# A nanobody against a Pedobacter sigma-70 region 2 protein

The target was an RNA polymerase sigma-70 region 2 domain-containing protein from an unclassified Pedobacter, possibly just one domain of it: MENQSSFVLMYRTYAAPLYGVILKWVTKEDEAKQILEETFVQAWNSRDSLPIHQLKQFSQLHLIAKRLSKRYLVN

The starting binder was a 113-residue nanobody: QVQLQESGGGLVQPGGSLRLSCAASGTIVEDDSLGWYRQAPGKERELVASIWVIGFTLYAESVEGRFTISRDNVKNTLYLQMNSLKPEDTAMYYCRDLDDDSWGQGTQVTVSS

This is the structural model for those sequences.
Amino acid sequence: MENQSSFVLMYRTYAAPLYGVILKWVTKEDEAKQILEETFVQAWNSRDSLPIHQLKQFSQLHLIAKRLSKRYLVN
Amino acid sequence: QVQLQESGGGLVQPGGSLRLSCAASGTIVEDDSLGWYRQAPGKERELVASIWVIGFTLYAESVEGRFTISRDNVKNTLYLQMNSLKPEDTAMYYCRDLDDDSWGQGTQVTVSS
């Protein structure tokens, strides 16, 4: 892991586009914010295995967020 | 459900260019997160270019500077402009809607002398 500054940059870069994607899956803002927050918590906890390149980084965040969103989906 | 159809593939010499198209129905390209994947023989599909809800674009390291993803909201079509093509770009190219996991049928790109 580079350092905490590198992780903060990742959040600043990706949070807005990821939030927009999450809102397409869950329409309630409180749920979308929770998914976004939990996504970055999981990314932080696994930061030693995060990819370096932006495409792979965002793809990983997208995968985490998508997995978490299934907890809020109605059958 | 989203339906996607790729076109524009073909045989091209190294250094050449191709423009792939992905016509979408059942969705609005302007609002969706969309991507181009490729799969070379014996390899897994890989995402090479993506465009997200606010116009946020990301590229694989191997194609950065050579490929450009764009969309035409009037035609509801996603594009991949591929320049400076190399033999290693040879693959089946797929369009994908990243929001609902829909795939196109694929279009073959072959870079060969």

Residues are numbered sequentially along each chain, not by an antibody convention. The site was mostly helical. The binder's CDR2 loop lay against a largely hydrophobic patch including the target's Pro17, Val21, Leu55 and Phe58, while aspartates in CDR1 and CDR3 reached the target's Lys24 and Lys66.

All structures and outcomes here were computed from models of the interface, not measured. Each design was made from, and compared with, the best so far, called the incumbent.

## CDR2 and the hydrophobic patch

If W52Y were made, binding would probably be greatly improved. Tyr52 packed against the target's Val21, Phe58 and His62, as tryptophan had. Elsewhere, the binder's Asp99 traded its salt bridge to target Lys24 for packing on Trp25 and a hydrogen bond to His62, and binder Ile54 left target Pro17. The smaller ring may have let the loops settle differently. This design became the incumbent.

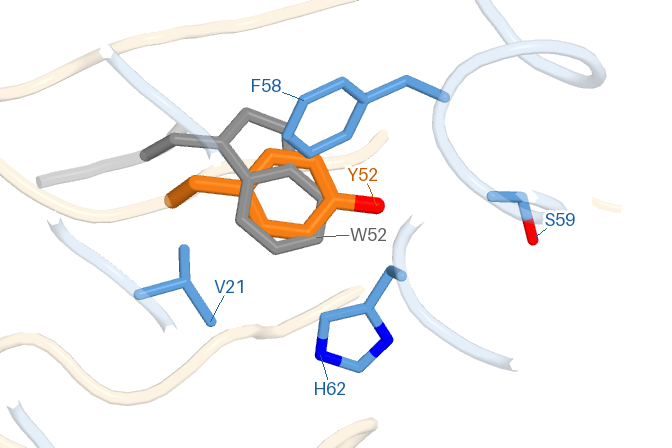
W52Y, with the old side chain in gray, the new one in orange, and target Val21, Phe58, Ser59 and His62 in blue. Dashes in these pictures mark polar contacts in a single prediction; the description keeps to bonds found in a majority of the models.

With S50H, the binder was predicted to bind much less tightly. Serine had only grazed target Leu55, whereas histidine packed against it and hydrogen-bonded to target Ser59, and binder Ile54 gained contacts too. However, the binder's Tyr52 and Val53 lost the target's Val21 and Gly20, respectively, and its Leu98 backbone let go of target Lys66. The added bulk may have displaced the binder. Ser50 stayed.

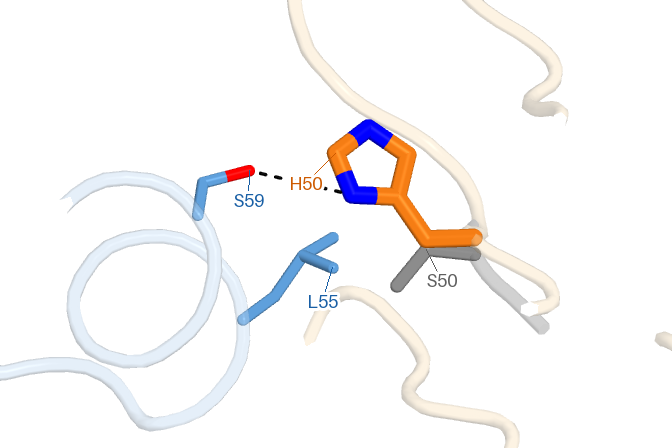
S50H beside target Leu55 and Ser59.

Together, Y52Q, D99G and D101S sharply reduced predicted affinity and were discarded. The binder could not be placed reliably, so its new contacts were unknown. The mutations removed the ring at 52, the side chain bonded to target His62 and the charge paired with target Lys66, any of which could have mattered.

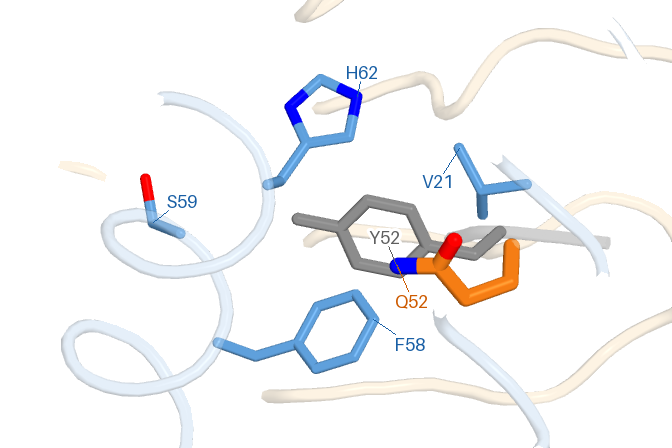
Y52Q, laid onto the earlier design's pose, with target Val21, Phe58, Ser59 and His62.

Making I54K, G55D and F56Y would probably improve binding. The binder's positions 54 and 55 had no persistent target contact before or after. Its Tyr56 kept phenylalanine's packing on target Pro17 and Phe58 but lost Tyr14. These contacts did not explain the gain, and no single mutation could be credited. All three joined W52Y in the new incumbent.

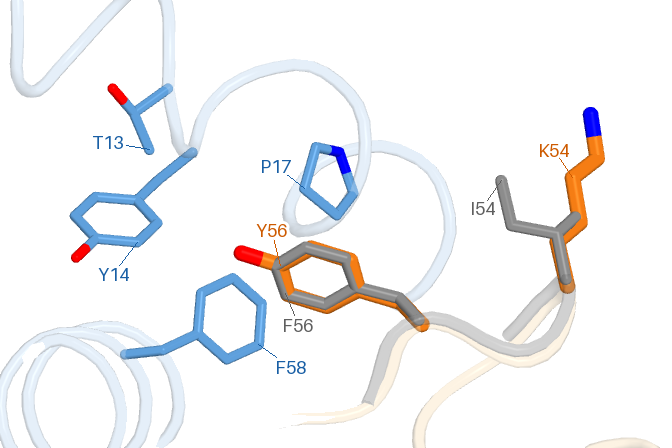
F56Y and I54K, with target Thr13, Tyr14, Pro17 and Phe58.

## CDR3 and the edge of CDR2

With Y56F, L98Q and D99F, the modelled binder appeared to hold far less tightly, and the incumbent stood. Its Phe56 regained target Tyr14, but Gln98 merely brushed target Ser59 and lacked leucine's backbone hydrogen bond to Lys66. Binder Phe99 lay against target Trp25 and Lys66 without aspartate's hydrogen bond to His62. The extra packing perhaps could not replace those polar links.

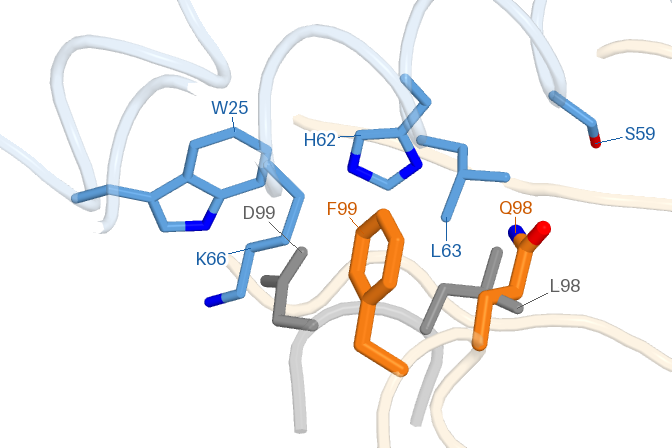
D99F and L98Q among target Trp25, Ser59, His62, Leu63 and Lys66.

The Y59L mutation was about neutral for predicted affinity and was not kept. Tyrosine had skimmed the target's His53 and Leu55, and leucine skimmed only Leu55, suggesting that the ring contributed little.

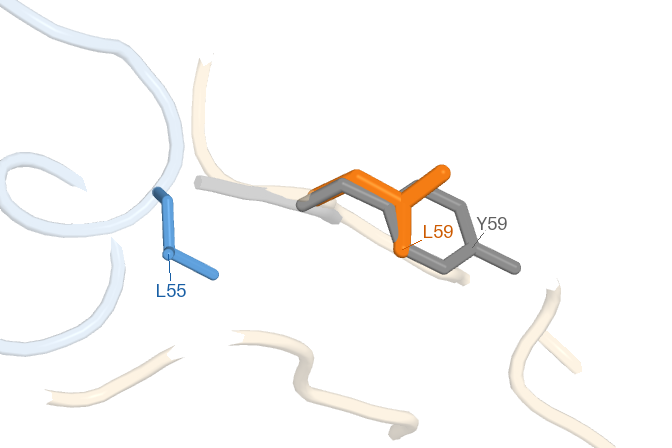
Y59L beside target Leu55.

If D99P were made, binding would probably be severely compromised. Aspartate had rested on target Trp25 and hydrogen-bonded to His62, while the mutant had no dependable placement. Proline cannot make that side-chain bond and also restricts the backbone, so either lost chemistry or a reshaped CDR3 could have been responsible. Asp99 stayed.

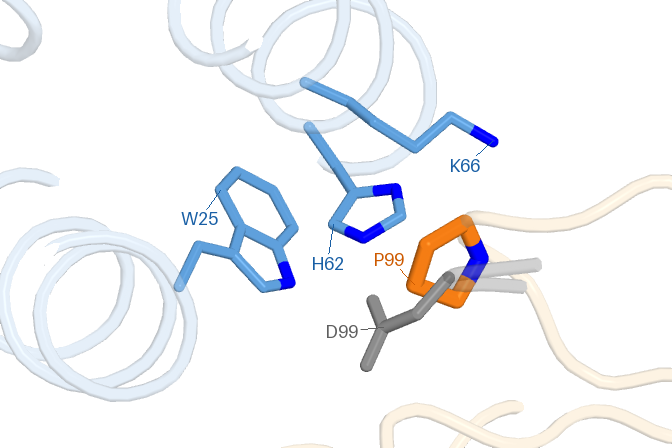
D99P, laid onto the earlier design's pose, with target Trp25, His62 and Lys66.

## CDR1 and the strand beside target Leu55

With S33R, L58M and Y59E, the binder was expected to bind far more weakly, and the set was dropped. Its position on the target was uncertain. In the incumbent, Ser33 had nestled against target His62 and hydrogen-bonded to it, and Leu58 had packed on target Gln54, Leu55 and Phe58. A long arginine or a flexible methionine might have spoiled those fits, though the new charge at peripheral position 59 could also have contributed.

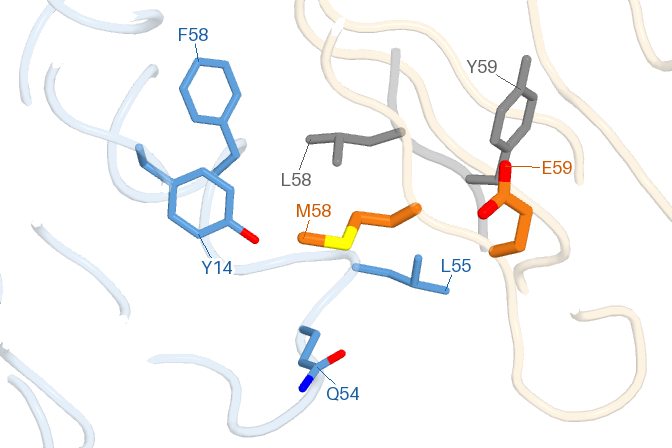
L58M and Y59E, with target Tyr14, Gln54, Leu55 and Phe58.

Combining Y52F, L58V and Y59R greatly lowered predicted affinity, leaving the incumbent in place. No trustworthy arrangement of the complex emerged. The binder's Tyr52 and Leu58 had both leaned on target Phe58, and both were trimmed while position 59 gained a charge. This design therefore could not show whether the Tyr52 hydroxyl mattered.

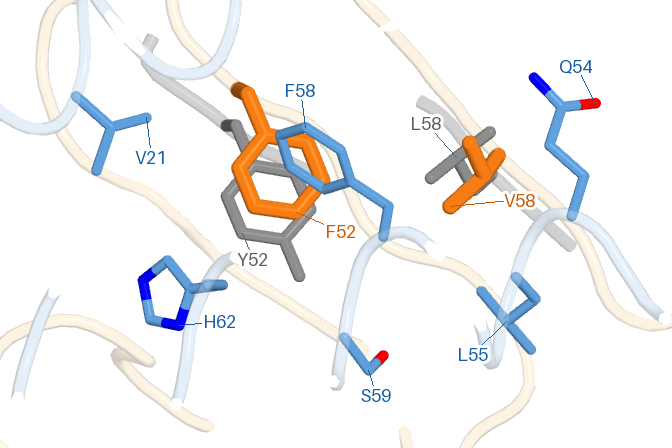
Y52F and L58V, with target Val21, Gln54, Leu55, Phe58, Ser59 and His62.

Introducing D31E, S50G and Y59R would probably weaken binding. The binder's Glu31 still touched target Lys24 but lost aspartate's salt bridge, a reminder that keeping a charge need not keep its geometry. Binder positions 50 and 59 remained marginal contacts, while its Ser33 came away from target His62. The lost polar interactions plausibly explained the decline, and none of the mutations was kept.

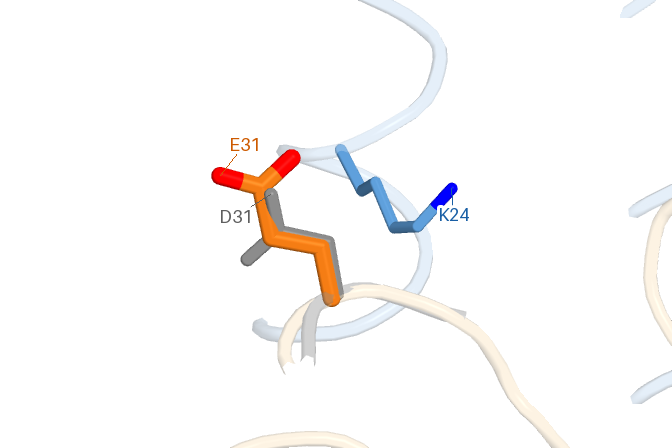
D31E beside target Lys24.

## Around target Phe58

With Y56E alone, the binder was predicted to bind much less tightly. The ring had covered target Pro17 and Phe58, and the glutamate mutant could not be positioned with confidence. Burying a carboxylate against nonpolar side chains costs hydration without supplying a partner, which likely made it a poor substitute. Tyr56 stayed.

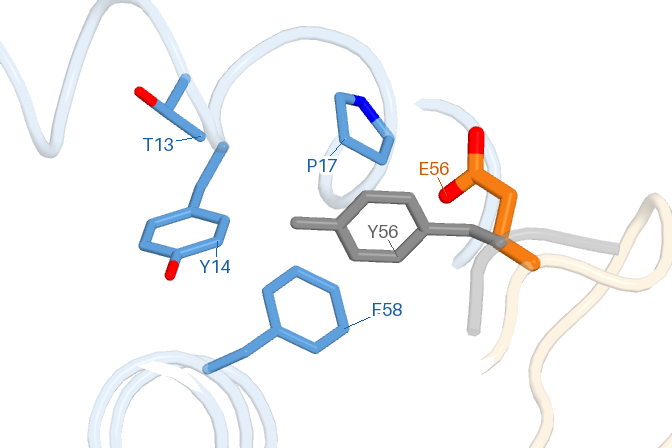
Y56E with target Thr13, Tyr14, Pro17 and Phe58.

The Y52L, Y56H and D101S mutations cut predicted affinity steeply and were set aside. The bound arrangement was unresolved. Both binder tyrosines facing target Phe58 had been replaced by smaller residues, and the salt-bridge partner of target Lys66 was gone, so the causes could not be separated.

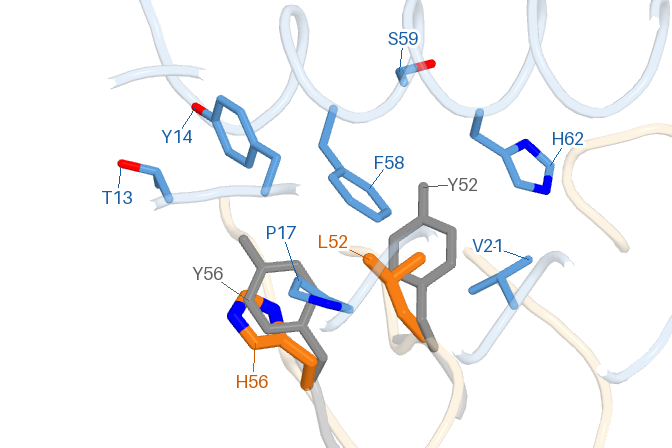
Y52L and Y56H, laid onto the earlier design's pose, with target residues including Pro17, Val21, Phe58 and His62.

If D31E, L58V and L98I were made, binding would probably suffer greatly. Each looked conservative, yet together they left no reliable model of the complex. All altered residues that had engaged the target: Asp31 at its Lys24, Leu58 around its Phe58, and the Leu98 backbone at its Lys66. The incumbent was retained.

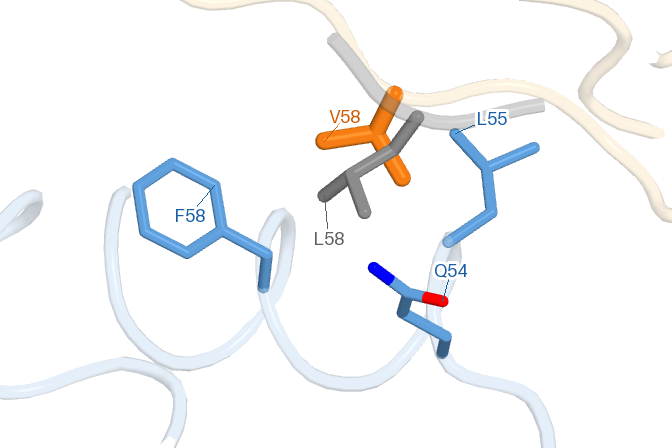
L58V with target Gln54, Leu55 and Phe58.

With Y56F, Y59L and L98Y, the modelled binder appeared to bind less tightly and was passed over. Its Phe56 recovered target Tyr14, Leu59 stayed peripheral, and Tyr98 added packing on target His62 while keeping the backbone bond to Lys66. Binder Asp99 took over the salt bridge to target Lys24 from Asp31, which formed a backbone hydrogen bond instead. Binder Ser33 again lost target His62, possibly outweighing the gains.

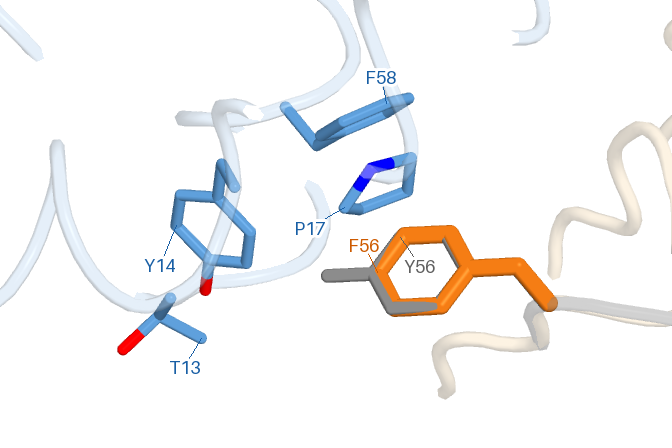
Y56F with target Thr13, Tyr14, Pro17 and Phe58.

The Y52E mutation drastically reduced predicted affinity and was rejected. Tyrosine had spanned the target's Val21, Phe58 and His62, whereas glutamate gave no credible placement. Since tryptophan had also reached those residues, the spot seemed to want a broad, uncharged surface.

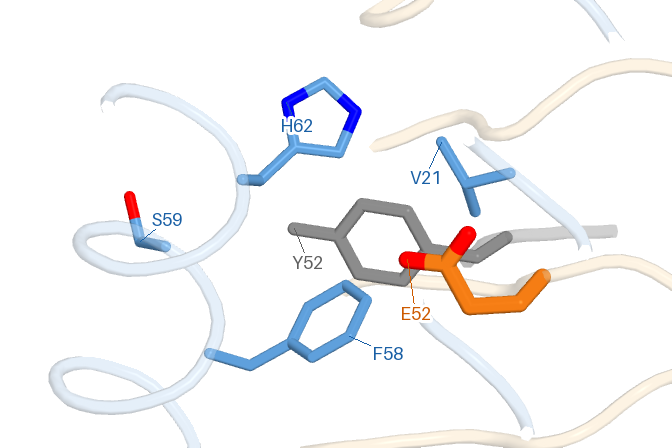
Y52E with target Val21, Phe58, Ser59 and His62.

## Along target His53 to Leu55

If Y59F were made, binding would probably be about unchanged. Phenylalanine grazed target His53 and Leu55 just as tyrosine had, so the hydroxyl seemed dispensable. The incumbent kept Tyr59.

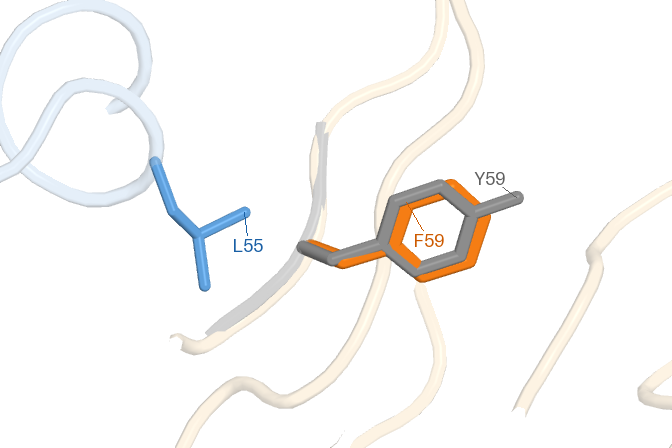
Y59F beside target Leu55.

With L58V alone, the binder was predicted to bind far less tightly, so Leu58 stayed. Valine preserved the packing on target Gln54 and Leu55 but no longer reached Phe58, presumably because it is shorter and branches closer to the backbone. This mutation might have sufficed to sink the earlier combinations containing it.

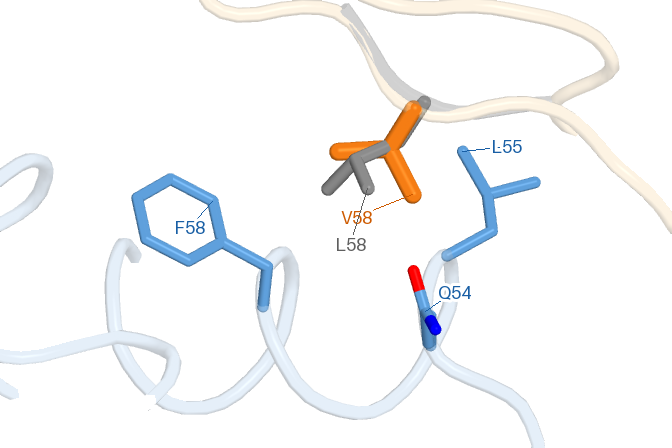
L58V beside target Gln54, Leu55 and Phe58.

## What this target wants

The best design carried W52Y, I54K, G55D and F56Y. Its interface was confidently modelled, and it was predicted to bind far better than the starting nanobody.

Its sequence was: QVQLQESGGGLVQPGGSLRLSCAASGTIVEDDSLGWYRQAPGKERELVASIYVKDYTLYAESVEGRFTISRDNVKNTLYLQMNSLKPEDTAMYYCRDLDDDSWGQGTQVTVSS

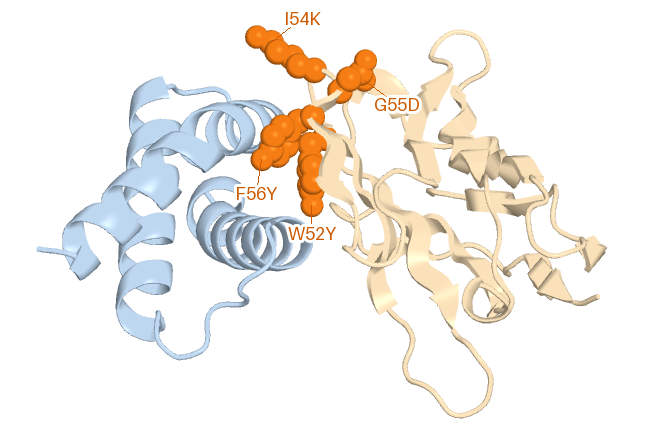
The final complex, with the target in pale blue, the binder in pale orange and side chains that differ from the start as orange spheres.

The predictions favored surrounding the target's Phe58 with well-fitted aromatic and aliphatic side chains. On the binder, that meant tyrosine over tryptophan at 52, leucine's reach at 58 and an aromatic ring at 56, where tyrosine's advantage over phenylalanine was never isolated.

Around that core, they favored keeping the polar links from binder to target: Asp31 to Lys24, Ser33 and Asp99 to His62, and Asp101 and the Leu98 backbone to Lys66. Most of that evidence came from combined mutations. Binder position 59 accepted leucine or phenylalanine, and positions 54 and 55 accommodated lysine and aspartate together.

The clearest things to avoid in the binder were glutamate at 52 or 56, valine at 58, histidine at 50 and proline at 99. The predictions also disfavored designs that gained packing while giving up hydrogen bonds to the target's His62 or Lys66.